# Reading a nanobody interface, edit by edit

The target is a bacterial GIY-YIG domain-containing protein, or possibly one domain of it.

Target sequence: MGKTYFVYILASRKYGALYIGVTNDLVGRVYTHREELVRGQTSRYHIHSLVYFEVFEDIDEAILREKRLKKWRRAWKIELIEQGNPEWTDLYPELAAHW

Starting nanobody: EVQLVESGGGVVQPGGSLRLSCAASGFTISLYDMYWYRQAAGIERELIASIGPDGDIDYVKSVKGRFTISRDNSENTMYLQMNSLRAEDTGLYYCAKTRLVNTVKLLLSGLPYYYWGQGTLVTVSS

The target site spans helices bearing E61, R65, R68, W76 and E79, a strand from Y52 to F56, and loop residues including E57, W72 and W99. Numbering runs sequentially along each chain and follows no antibody scheme.

All structures and binding effects here are computed, not measured, and may be mistaken. Each step edits the current lead, the best nanobody so far, and is compared with it.

## 1. What does D33->Y do in CDR1?

Prediction: The effect is negative. The binder's D33 forms salt bridges with target R65 and R68, and the tyrosine variant cannot be placed reliably. Losing a negative charge beside these arginines is a likely cause.

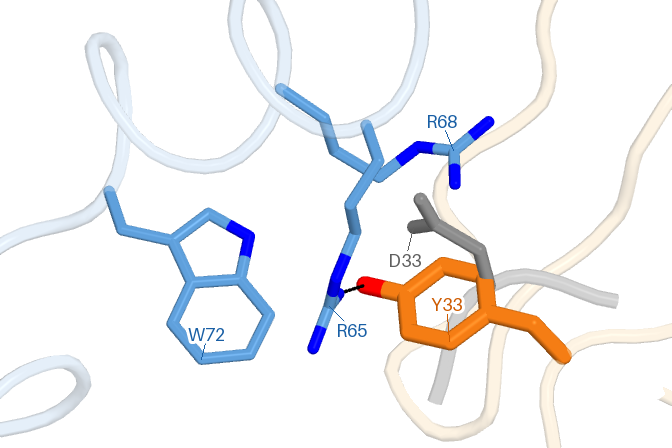
D33->Y near target R65 and R68, with the old side chain gray, the new one orange and target residues blue. In every panel, a dashed line is a polar contact in that particular model; some don't hold up in repeat predictions, and the text doesn't count them.

## 2. How does N102->F fare in CDR3?

Prediction: This edit has a negative effect. The asparagine rests against target Y52, while phenylalanine yields no dependable pose. An aromatic neighbor evidently does not guarantee that another ring will fit.

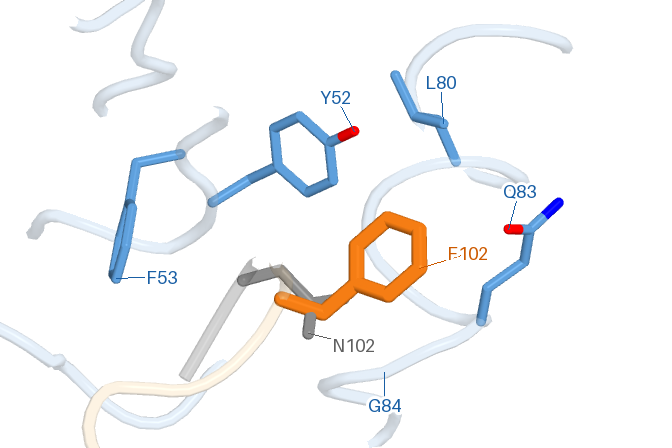
N102->F near target Y52, F53 and Q83.

## 3. What follows from V104->N + Y113->N?

Prediction: The pair comes out negative. In CDR3, V104 lies against target E94 and L95, and Y113 against target V55 and E57. The variant's placement is uncertain. Both edits remove nonpolar surface, so either could be responsible.

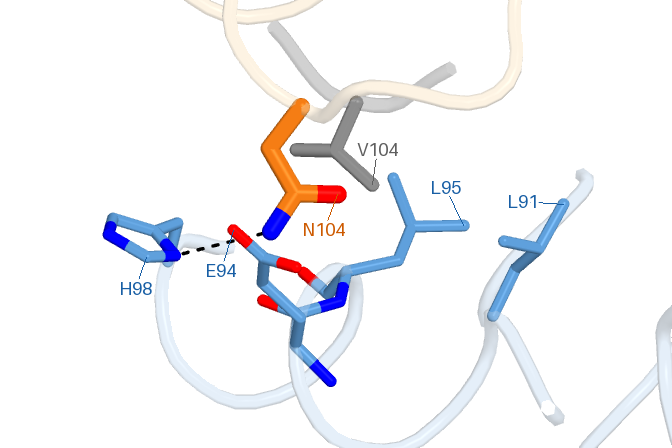
V104->N near target E94 and L95.

## 4. What about P53->E + V104->G?

Prediction: The effect is negative. P53 in CDR2 touches target W72, and V104 meets target E94 and L95. No trustworthy pose emerges after editing. The added charge may be unsuitable, or glycine may sacrifice useful packing.

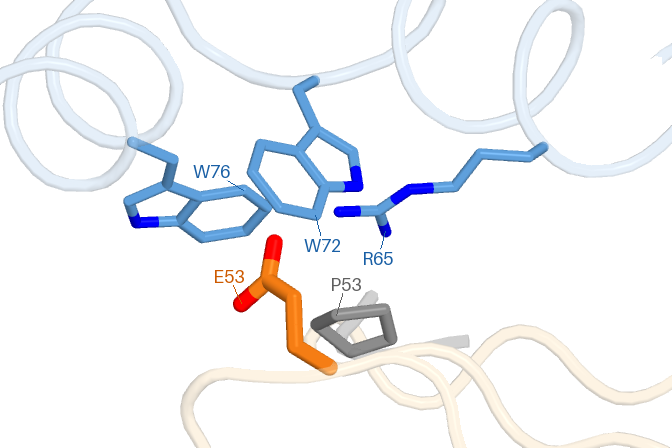
P53->E near target W72 and W76.

## 5. How does P53->R compare?

Prediction: The effect is strongly positive, and this variant becomes the current lead. Where proline meets only target W72, arginine lies against W72 and W76 and forms a salt bridge with E79. Its length and positive tip appear well suited to aromatic rings beside an acid. The binder's D56 also switches its salt bridge from target K71 to R68.

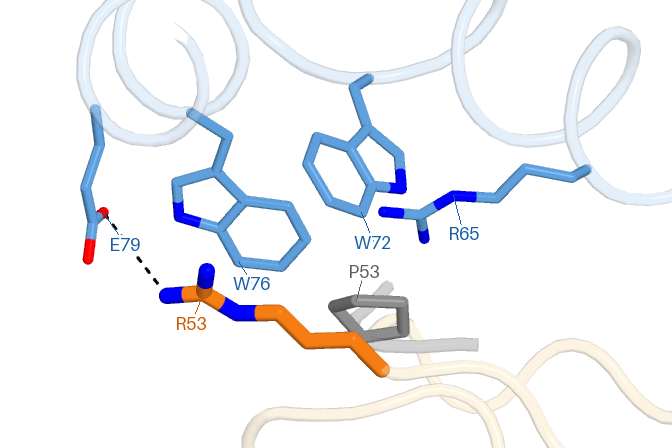
P53->R near target W72, W76 and E79.

## 6. Does D56->E matter in CDR2?

Prediction: The effect is about neutral, so the lead keeps D56. Glutamate retains the backbone hydrogen bond with target R68 but trades packing and a salt bridge there for a bridge to K71. The binder's D58 pairs with R68 instead, which may compensate.

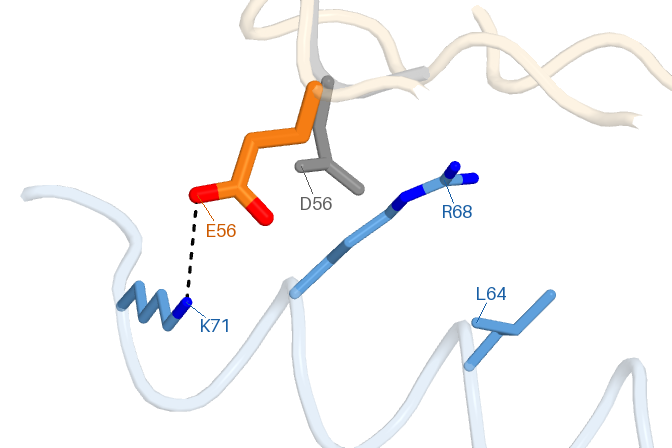
D56->E near target R68 and K71.

## 7. What happens with R53->F + T103->V?

Prediction: A large negative effect follows. The binder's R53 engages target W72, W76 and E79, whereas T103 in CDR3 only grazes target F53 and G84. The variant has no reliable pose. Losing the E79 salt bridge is a plausible cause, though the edits are not tested separately.

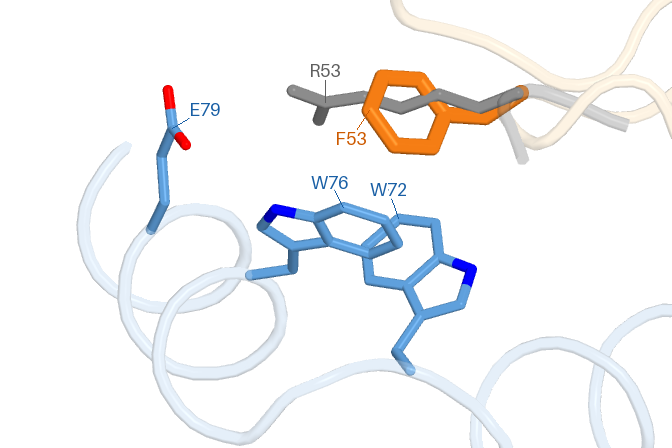
R53->F near target W72, W76 and E79.

## 8. What does L107->T do in CDR3?

Prediction: Its effect is negative. Leucine sits against target F53 and W99, while threonine reaches only W99. This aromatic patch seems to prefer the longer, fully nonpolar side chain.

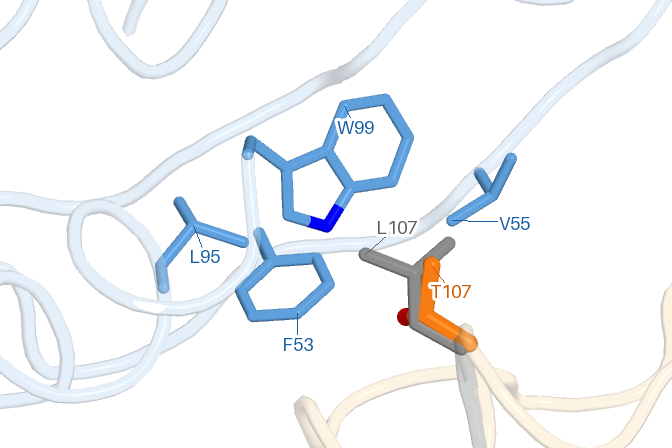
L107->T near target F53 and W99.

## 9. How does D33->N + Y35->N fare in CDR1?

Prediction: The outcome is strongly negative. The binder's N33 merely brushes target R65 and R68, where aspartate forms salt bridges. Its N35 keeps a hydrogen bond to target E61 but lacks tyrosine's packing. Elsewhere, contacts with target R68 rearrange, and binder N102 leaves target Y52. Lost charge and lost ring surface may both contribute.

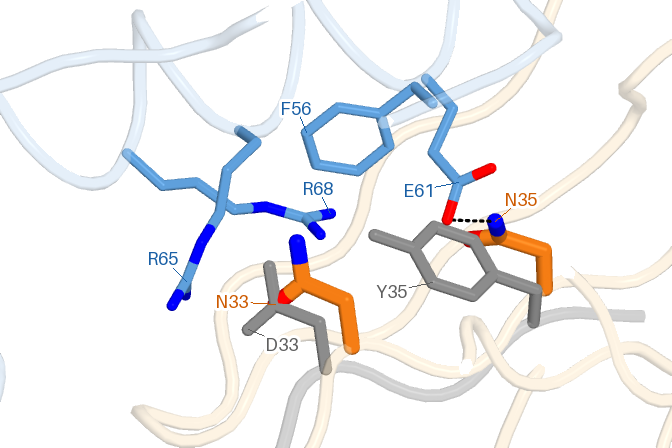
D33->N + Y35->N near target E61, R65 and R68.

## 10. What comes of L108->F + Y114->R in CDR3?

Prediction: Little changes, and neither edit is kept. The binder's F108 adds target W99 to leucine's contact with H98. Its R114 forms a salt bridge with target E61, replacing tyrosine's hydrogen bonds and packing around E57, D58 and E61. Binder V104 gains target H98, while binder L107 loses W99. Gains and losses may cancel.

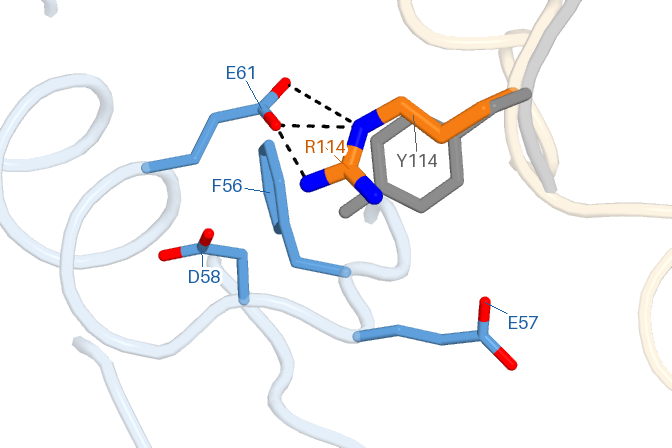
Y114->R near target E57, D58 and E61.

## 11. Does I51->S matter in CDR2?

Prediction: The effect is roughly neutral, and I51 stays. Either side chain only skims target R68, suggesting little direct role in binding. A new contact between binder D54 and target W72 brings no clear benefit.

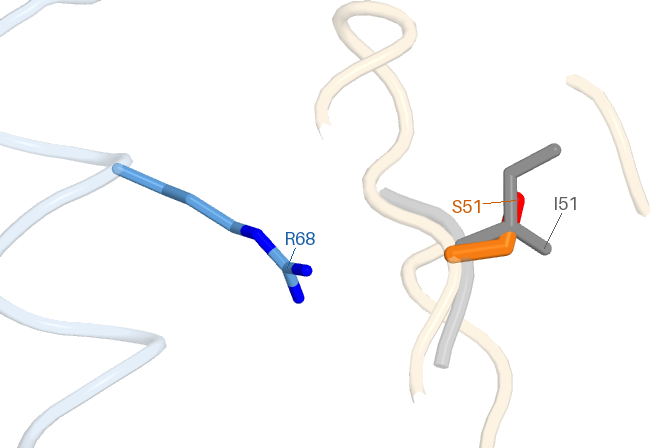
I51->S near target R68.

## 12. What happens with G52->W in CDR2?

Prediction: This step is strongly negative. Glycine hardly meets target R68, while tryptophan presses against L64, R65 and R68. However, target R68 loses its salt bridge to binder D33 and its hydrogen bond to S50, pairing with D54 instead. Binder R53 leaves target W72 and approaches the like-charged R65. The added bulk seems to disrupt more than it contributes.

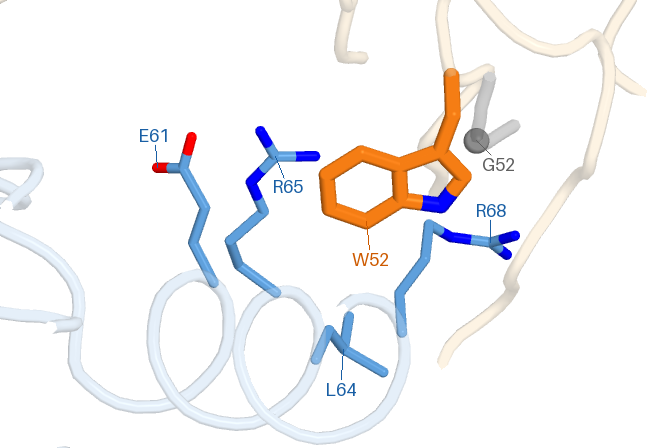
G52->W near target L64, R65 and R68.

## 13. How does D33->W compare?

Prediction: The effect is large and negative. Tryptophan cannot reproduce aspartate's salt bridges to target R65 and R68, and the variant finds no convincing placement. With the tyrosine and asparagine variants, this suggests that a small acid suits the position.

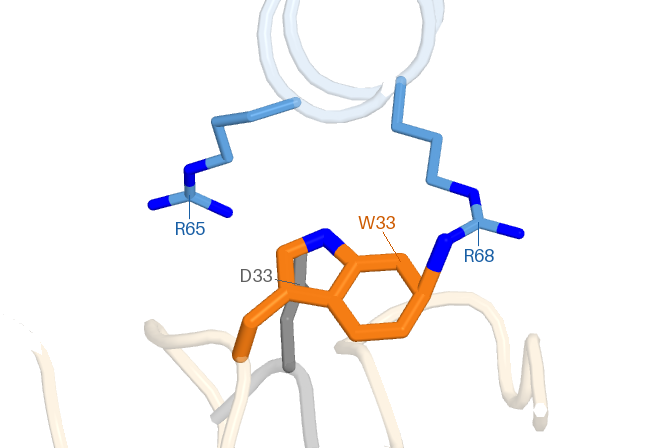
D33->W near target R65 and R68.

## 14. What does Y114->H do?

Prediction: The effect is positive, and H114 joins the current lead. Histidine keeps the hydrogen bond and packing with target E61, but gives up tyrosine's contact with E57 and its bonds to the E57 and D58 backbone. Binder T98 gains a hydrogen bond to E61. The smaller ring may let CDR3 settle around that glutamate, although the contacts do not fully explain the gain.

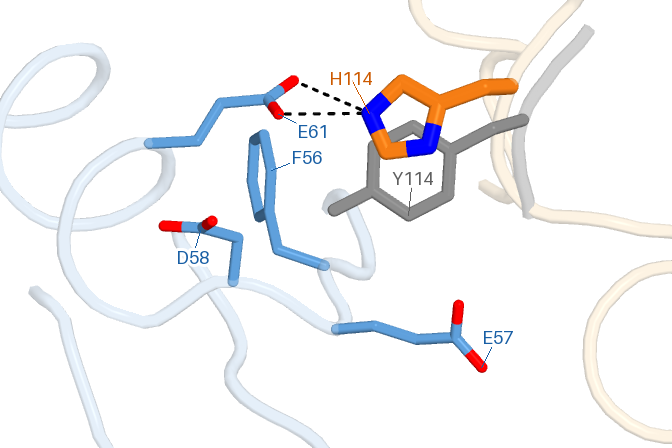
Y114->H near target E57, D58 and E61.

## 15. What follows from L111->P + Y113->P in CDR3?

Prediction: Together they have a negative effect. Binder position 111 makes no lasting target contact in either form. At 113, proline keeps tyrosine's contact with target E57 but loses V55, and binder D56 also stops resting against target R68. Reduced packing or a constrained backbone could be responsible.

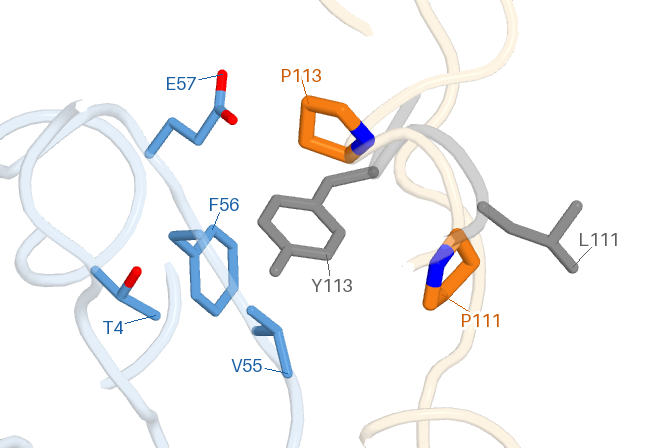
L111->P + Y113->P near target V55 and E57.

## 16. What about D56->Y + T98->F?

Prediction: The result is negative. Binder Y56 lies along target L64, K67 and R68 and adds a hydrogen bond to K67, but forfeits the R68 salt bridge. In CDR3, F98 exchanges a hydrogen bond to target E61 for contact with F56, while binder Y35 and H114 lose their packing against E61. The new aromatic contacts apparently fail to repay these losses.

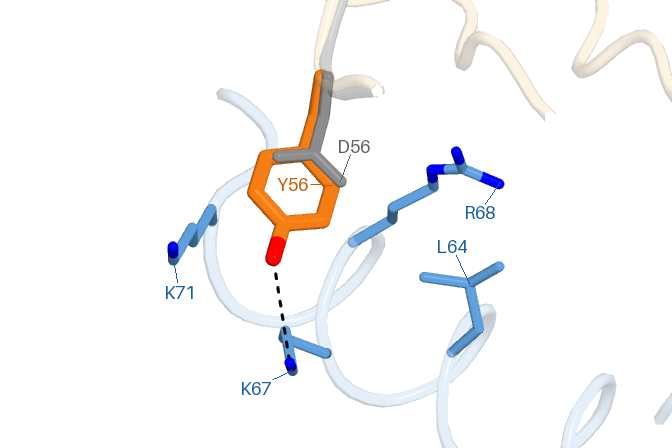
D56->Y near target L64, K67 and R68.

## 17. How does T98->Q + L111->P fare?

Prediction: The combined effect is positive, and both edits enter the current lead. Glutamine replaces threonine's hydrogen bond to target E61 with one to E54 and rests against F56. Binder P111 now brushes target E57, and binder L108 gains contact with target W99. Glutamine's reach or proline's stiffness may help, but neither is tested alone.

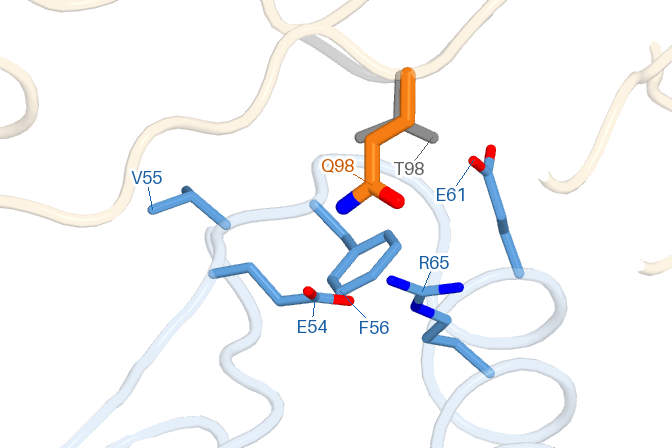
T98->Q near target E54, F56 and E61.

## 18. What comes of Q98->K?

Prediction: The effect is essentially neutral, so Q98 remains. Lysine still lies against target F56 and hydrogen-bonds to the V55 backbone instead of E54. A long side chain with a polar tip seems to serve in either form.

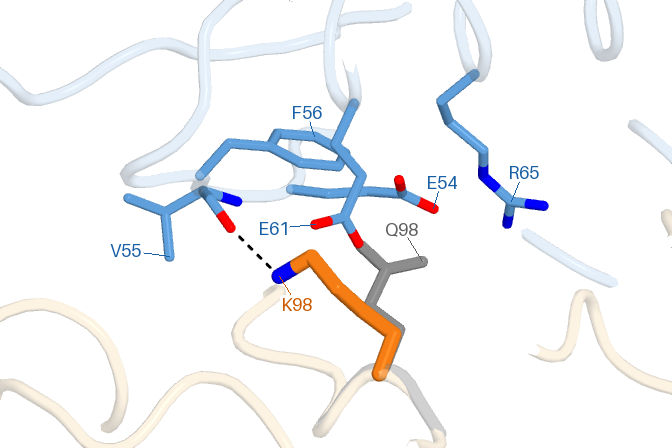
Q98->K near target E54, V55 and F56.

## 19. What does D54->I do in CDR2?

Prediction: It makes no appreciable difference, and the lead keeps D54. Aspartate and isoleucine both lean against target W76, suggesting that this contact does not depend on charge.

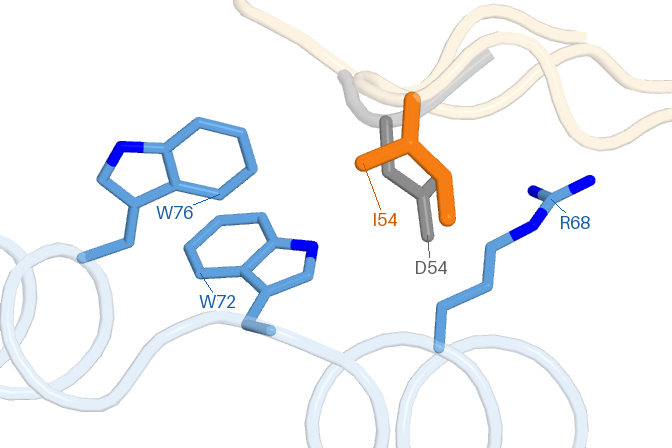
D54->I near target W72 and W76.

## What does this target want from a binder?

The best design comes from step 17 and carries P53->R + T98->Q + L111->P + Y114->H. Relative to the start, the predicted effect is strongly positive, and the interface is modelled with confidence.

Final nanobody: EVQLVESGGGVVQPGGSLRLSCAASGFTISLYDMYWYRQAAGIERELIASIGRDGDIDYVKSVKGRFTISRDNSENTMYLQMNSLRAEDTGLYYCAKQRLVNTVKLLLSGPPYHYWGQGTLVTVSS

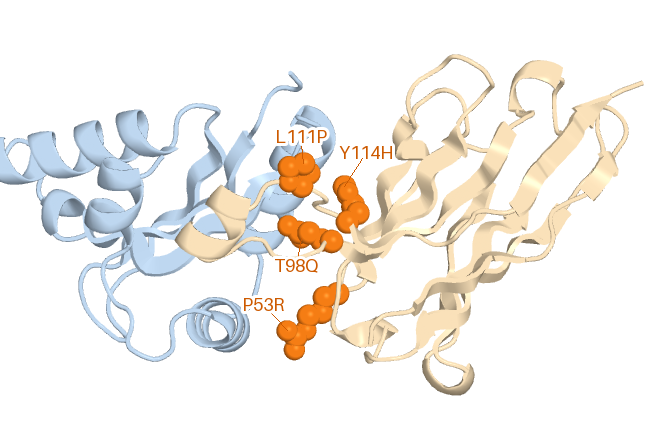
The final complex, with the target pale blue, the binder pale orange and side chains that differ from the start as orange spheres.

Along the target's helices, the predictions favor matched charges. Acids at binder positions 33 and 56 serve the basic patch formed by target R65 and R68. Arginine at binder 53, the edit with the largest predicted gain, spans target W72 and W76 and pairs with E79.

Around target E61, they favor polar rings: the binder's Y35, framework Y37 and H114. Beside target E54 and F56, glutamine or lysine suits binder position 98, at least with proline at 111. Binder V104, L107, L108 and Y113 supply nonpolar surface for target F53, V55, L95 and W99.

The predictions argue against replacing binder D33, putting bulky rings at 52 or 102, or shortening L107 to a polar residue. Positions 51 and 54 tolerate the edits tried. Extra contact appears to be a poor trade when it costs the existing salt bridges to the target's arginines.